# Swapping residues in an antibody against a Bacteroidia DUF721 domain-containing protein

Target: MRRSNTQNLGQLLKDFVRDQRIDGKMKELEVVGHCQEMLGQTMGRYLRHISVKDGVLYLDLESSVVRSELMMLREELRARLNEKMGEEVIRKVVLR

Starting antibody Fv (heavy chain H: and light chain L:, each numbered sequentially; unprefixed residues are the target's): VH: EVQLQQSGPELVKPGASVKISCKTSGYTFTSGSMYWVKQSLGKSLEWIGGNIIVDDETTYKQFFKGKATLTVDKSSSTAYMELRSLTSEDSAVYYCARSDYLNGGAMDFWGQGTSVTVSS VL: DIVMTQSQKFMSTSVGDRVSVTCKSSQNVGRYLAWYQQKPGQSPKALIYSADTRFSGVPDHFTGSGSGTDFTLTISNVQSADLAEYFCQQYNSEPYTFGGGTKLEIK

All structures and binding outcomes here are computed predictions, not measurements.

## H:G104A

Is G to A at position H:104 likely to harm binding? Yes, likely severely. This CDR-H3 glycine makes a backbone hydrogen bond to M38, and with alanine the model cannot reliably place the antibody. The loop may have no room for a methyl group, or may need a bend that favors glycine.

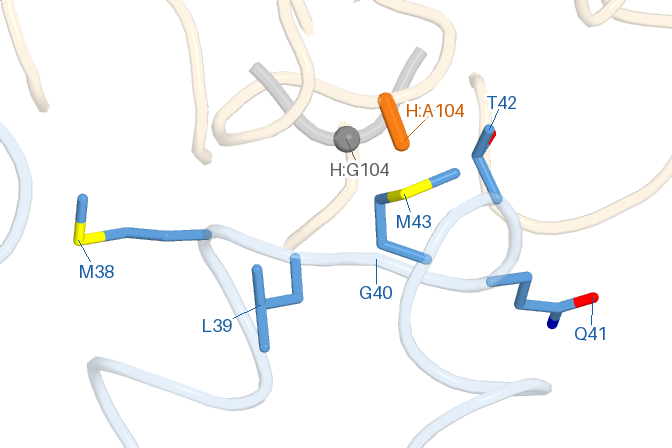
H:G104A overlaid on the starting pose near M38 and L39, with the old side chain gray, the new one orange and target residues blue. These views use one predicted model apiece and draw its polar contacts as dashes; the text follows the consensus of the predictions, so the two can differ.

## H:T30R and H:D55T

Is the variant with T to R at H:30 and D to T at H:55 predicted to be the better binder? Yes, far better, and it becomes the baseline.

In CDR-H1, arginine turns a hydrogen bond to E69 into a salt bridge. In CDR-H2, threonine rests against Y46, while H:E57 takes over the aspartate's hydrogen bond to that tyrosine. H:Y101 also reaches E69 and L73. Either swap could drive the gain.

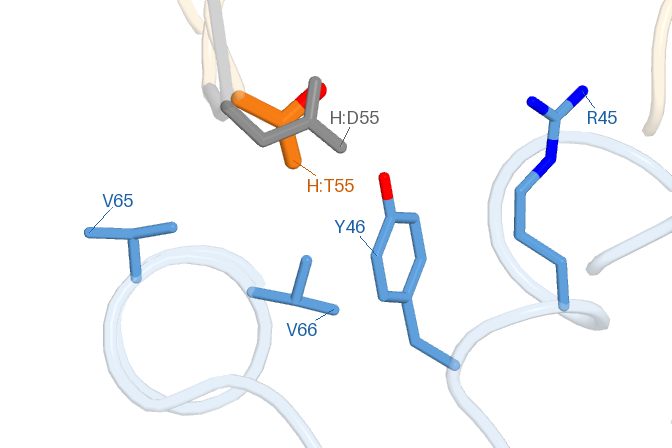
H:D55T with R45, Y46, V65 and V66.

## H:T55F, H:Y101F and H:L102I

With T to F at H:55, Y to F at H:101 and L to I at H:102, would predicted binding suffer? Yes, badly.

The original residues cover Y46 and a helical surface including M43, L73 and L77. The variant yields no trustworthy complex, so the cause is unclear, though added bulk or altered branching could spoil the fit.

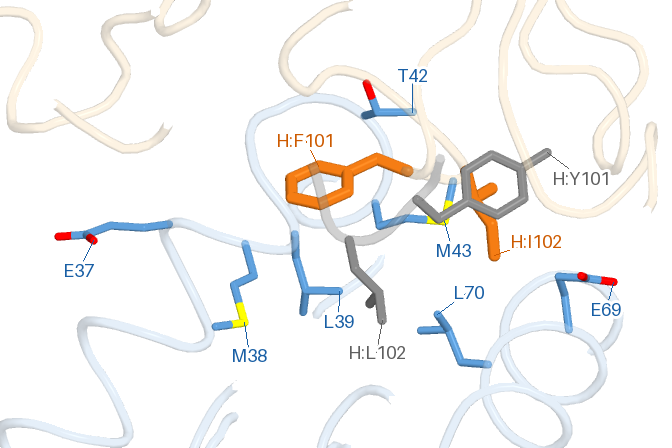
H:Y101F and H:L102I overlaid on the baseline pose near M38, M43 and E69.

## H:D100H

Is predicted binding diminished by D to H at H:100? No, it is enhanced, and the swap is kept.

Aspartate's salt bridge to R80 goes, but histidine leans on L73 and the H:L102 backbone gains a hydrogen bond to R80. A largely neutral ring may suit this partly hydrophobic spot better than a carboxylate, which is costly to strip of water.

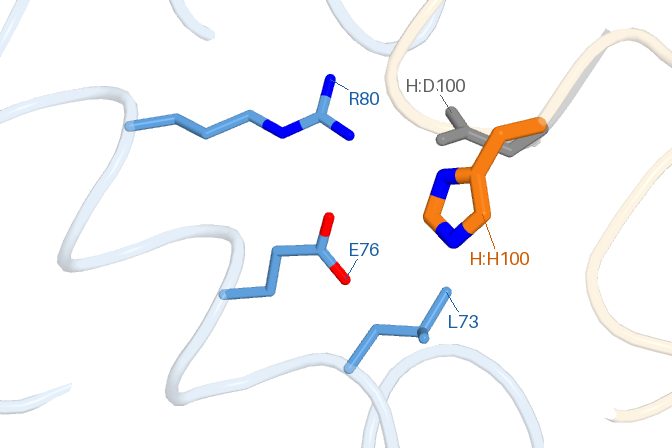
H:D100H with L73, E76 and R80.

## L:Y32F and L:S50R

How do Y to F at L:32 and S to R at L:50 change predicted binding? They impair it sharply.

Phenylalanine keeps tyrosine's contacts with E37 and G40. Where serine only grazed the target, arginine presses against E37 and M38 and brings positive charge near K84. H:L102 also loses its bond to R80. Repulsion or crowding is plausible, though neither swap is isolated here.

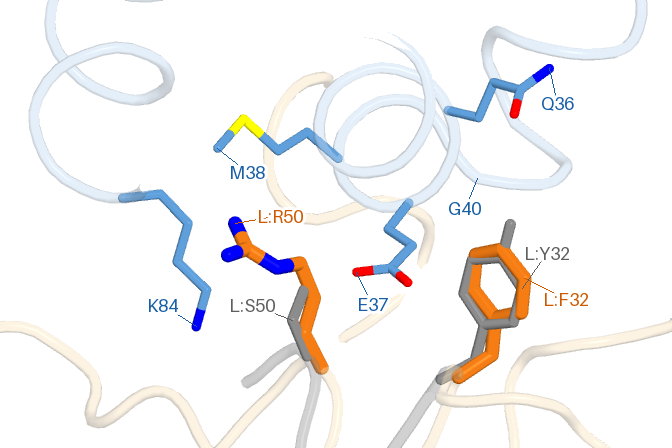
L:Y32F and L:S50R near E37, M38, G40 and K84.

## H:R30T, H:S33N and H:Y101L

Are R to T at H:30, S to N at H:33 and Y to L at H:101 likely to be harmful? No, likely beneficial, and all three join the baseline.

H:T30 returns to hydrogen bonding with E69, joined by the H:S31 backbone. H:N33 skims T42, as serine did. H:L101 gives up T42 but keeps M43, E69 and L73, and H:V54 picks up V66. Leucine may fit this patch more neatly, but the credit is shared. The salt bridge to E69 appears dispensable.

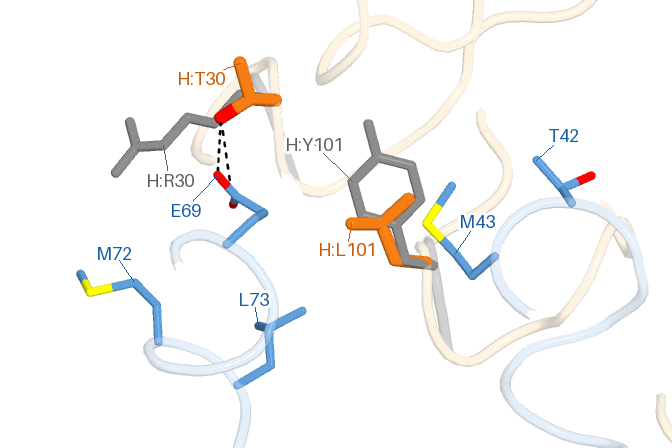
H:Y101L and H:R30T near M43, E69 and L73.

## H:S31F, H:T55D and H:H100T

Is the variant with S to F at H:31, T to D at H:55 and H to T at H:100 predicted to bind better? No, far worse.

These swaps alter residues touching E69, Y46 and L73, respectively. No dependable pose emerges, so contacts cannot tell us which matters.

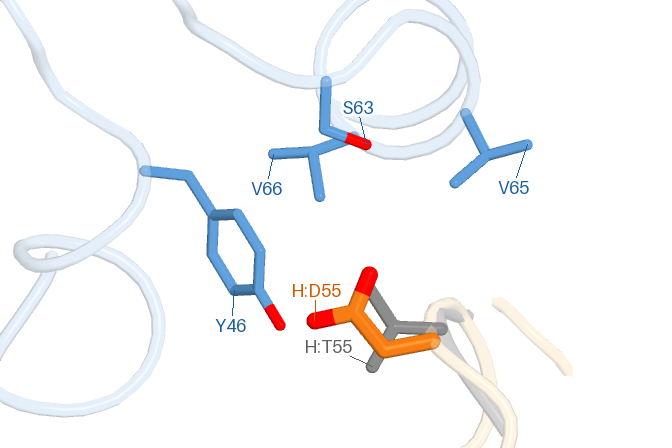
H:T55D overlaid on the baseline pose near Y46, V65 and V66.

## H:I52V, H:H100F and H:L102I

With I to V at H:52, H to F at H:100 and L to I at H:102, would binding suffer? Yes, the model expects it to.

The shorter valine loosens the contact with T42. Phenylalanine touches both L73 and R80, but isoleucine loses L73 and the backbone bond to R80. These losses may outweigh whatever the larger ring adds.

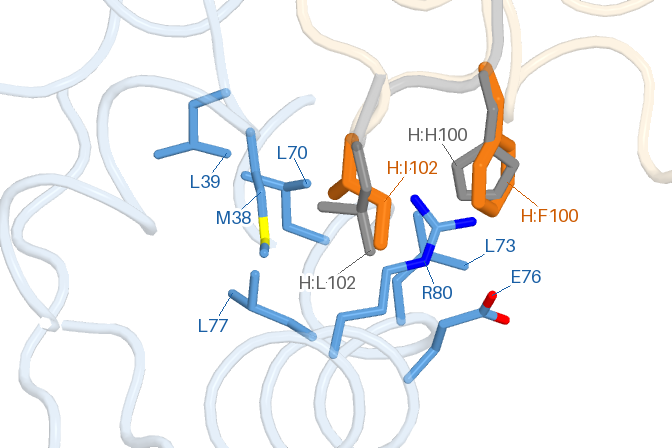
H:L102I and H:H100F near L73, E76, L77 and R80.

## H:T30K, H:L101D and L:N92K

Is predicted binding diminished by T to K at H:30, L to D at H:101 and N to K at L:92? Yes, greatly.

H:K30 leaves E69 for M72, while L:92 stays at the fringe of Q41. H:D101 loses L73 and puts negative charge beside E69. That mismatch is a reasonable suspect, though it is not tested alone.

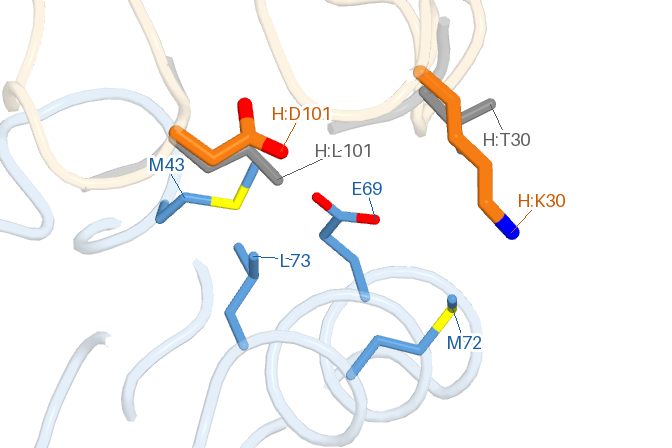
H:L101D and H:T30K with M43, E69, M72 and L73.

## H:T55G and L:Y32D

What do T to G at H:55 and Y to D at L:32 do to predicted binding? They weaken it.

The smaller residues all but let go of Y46 and E37, respectively. A new salt bridge from L:E94 to R45 apparently cannot make up for the lost packing.

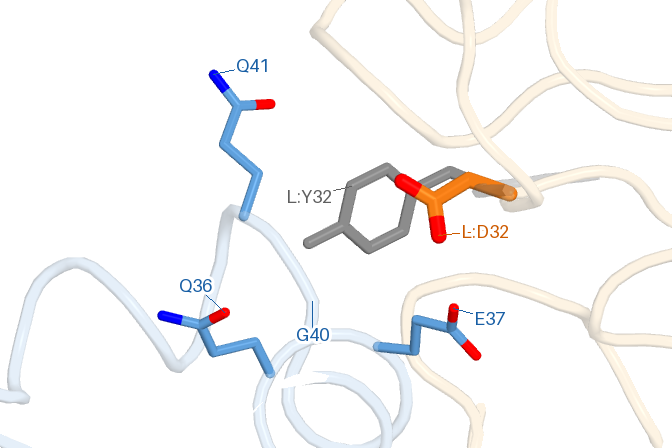
L:Y32D with Q36, E37, G40 and Q41.

## L:Y32F

Is Y to F at L:32 alone likely to be harmful? No, likely neutral, and the baseline keeps tyrosine.

The CDR-L1 ring still lies against E37 and now touches G40, so the hydroxyl seems unnecessary. This points to L:S50R as the problem in the earlier pair, although the baseline has since changed.

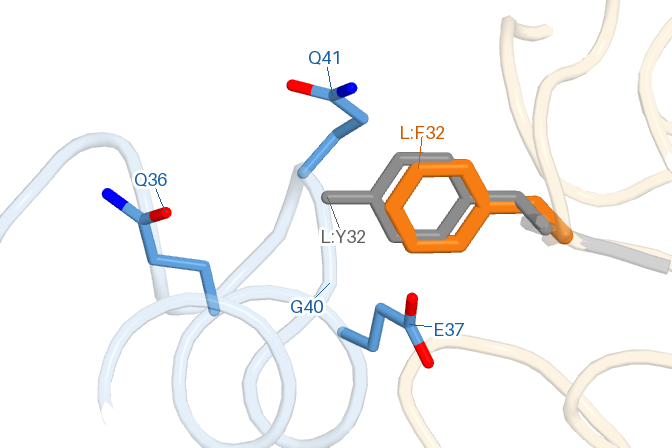
L:Y32F with Q36, E37, G40 and Q41.

## H:N33R

Is the variant with N to R at H:33 predicted to be the better binder? No, it is predicted worse.

Arginine makes fuller contact with T42, and L:N92 gains a hydrogen bond to Q41, so contacts do not explain the drop. A long, charged side chain without an acidic partner may be awkward here.

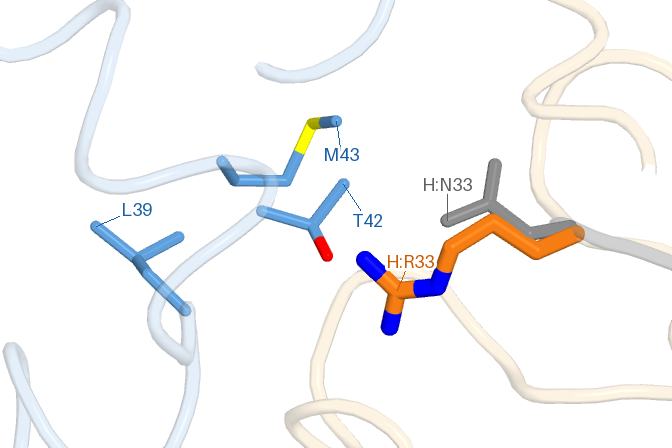
H:N33R with L39, T42 and M43.

## L:T53W

With T to W at L:53, would binding suffer? No, it is expected to hold steady, and the baseline stays.

This CDR-L2 position trades a hydrogen bond to K84 for broad contact with the target's H34, M38, R80 and K84. The gain and loss seem to cancel.

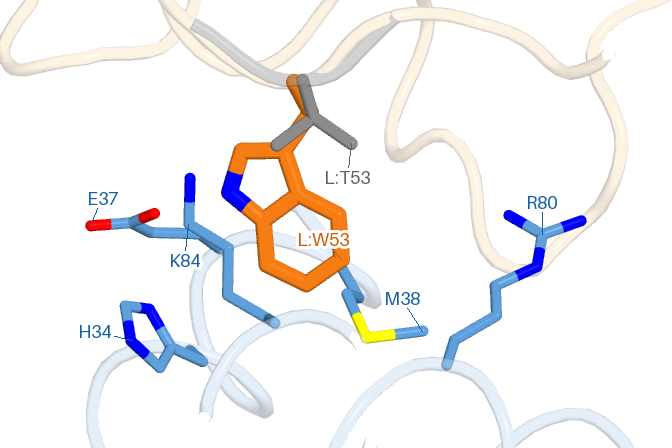
L:T53W with target residues H34, M38, R80 and K84.

## H:H100D

Is predicted binding diminished by H to D at H:100? Yes, steeply.

Aspartate recovers its salt bridge to R80 but leaves L73, and both the H:L102 backbone and framework residue L:Y49 lose their hydrogen bonds to R80. Histidine thus wins in both baselines, perhaps because it leaves R80 available to these other partners.

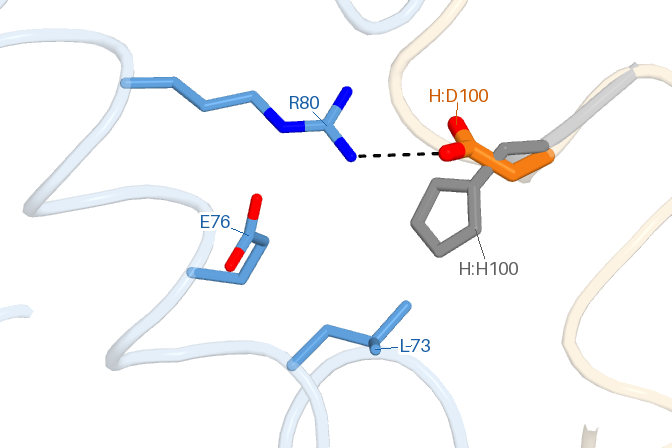
H:H100D with L73, E76 and R80.

## L:Y96R

How does Y to R at L:96 affect predicted binding? It impairs it.

Both residues hydrogen bond to T42 from CDR-L3, so the contacts offer no explanation. As at H:33, an unpaired positive charge near T42 may be costly.

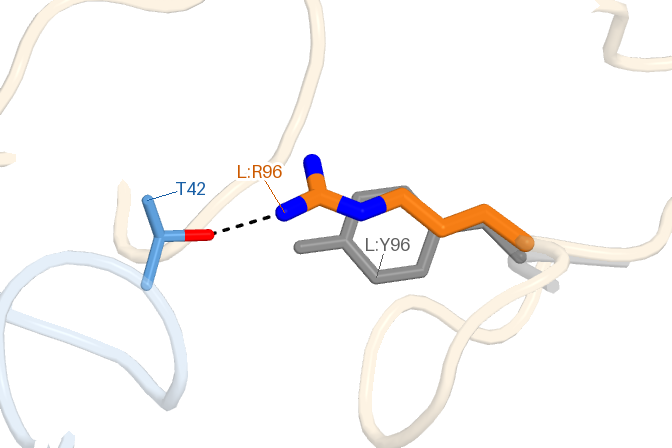
L:Y96R with T42.

## H:E57D, H:L102I and L:Y91R

Are E to D at H:57, L to I at H:102 and Y to R at L:91 likely to be harmful? Yes, likely very harmful.

The shorter H:D57 keeps its bond to Y46 but loses the salt bridge to R45, which pairs with L:E94 instead. H:I102 retains leucine's contacts, and L:91 still only brushes Q41. H:S31 and H:L101 both lose touch with E69. No single swap can be blamed.

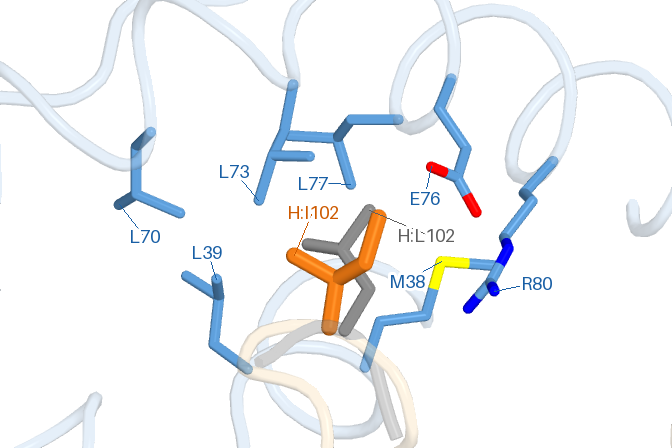
H:L102I near L73, E76, L77 and R80.

## What the predictions favor

The best design carries H:S33N, H:D55T, H:D100H and H:Y101L. It is predicted to bind far better than the start, with a confidently modelled interface.

Final sequence: VH: EVQLQQSGPELVKPGASVKISCKTSGYTFTSGNMYWVKQSLGKSLEWIGGNIIVTDETTYKQFFKGKATLTVDKSSSTAYMELRSLTSEDSAVYYCARSHLLNGGAMDFWGQGTSVTVSS VL: DIVMTQSQKFMSTSVGDRVSVTCKSSQNVGRYLAWYQQKPGQSPKALIYSADTRFSGVPDHFTGSGSGTDFTLTISNVQSADLAEYFCQQYNSEPYTFGGGTKLEIK

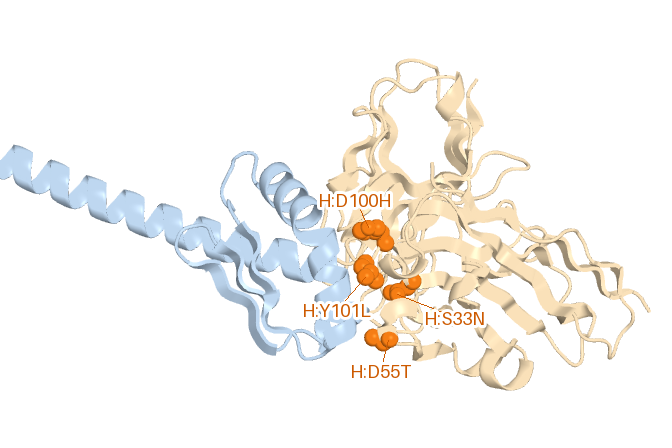
The final complex, with the target pale blue, the antibody pale orange and side chains that differ from the start as orange spheres.

The predictions favor a CDR-H3 that fits the hydrophobic surface around M43, L73 and L77: histidine at H:100, leucines at H:101 and H:102, and glycine at H:104, whose backbone bonds to M38. R80 seems best served by hydrogen bonds from H:L102, H:N103 and L:Y49.

Around that core, the favored design offers E69 hydrogen bonds from H:T30 and H:S31. In CDR-H2, it uses aliphatic H:I52 and H:V54 against T42, V65 and V66, threonine at H:55 against Y46, and a glutamate at H:57 long enough to reach R45. On the light chain, L:R31 pairs with E37 and L:D52 with K84. Either tyrosine or phenylalanine works at L:32, and L:53 tolerates tryptophan.

The clearest things to avoid are alanine at H:104, aspartate at H:100, and arginine near T42 at H:33 or L:96. Arginine at L:50, aspartate at H:101 and isoleucine at H:102 are also suspect, though each appears only alongside other swaps.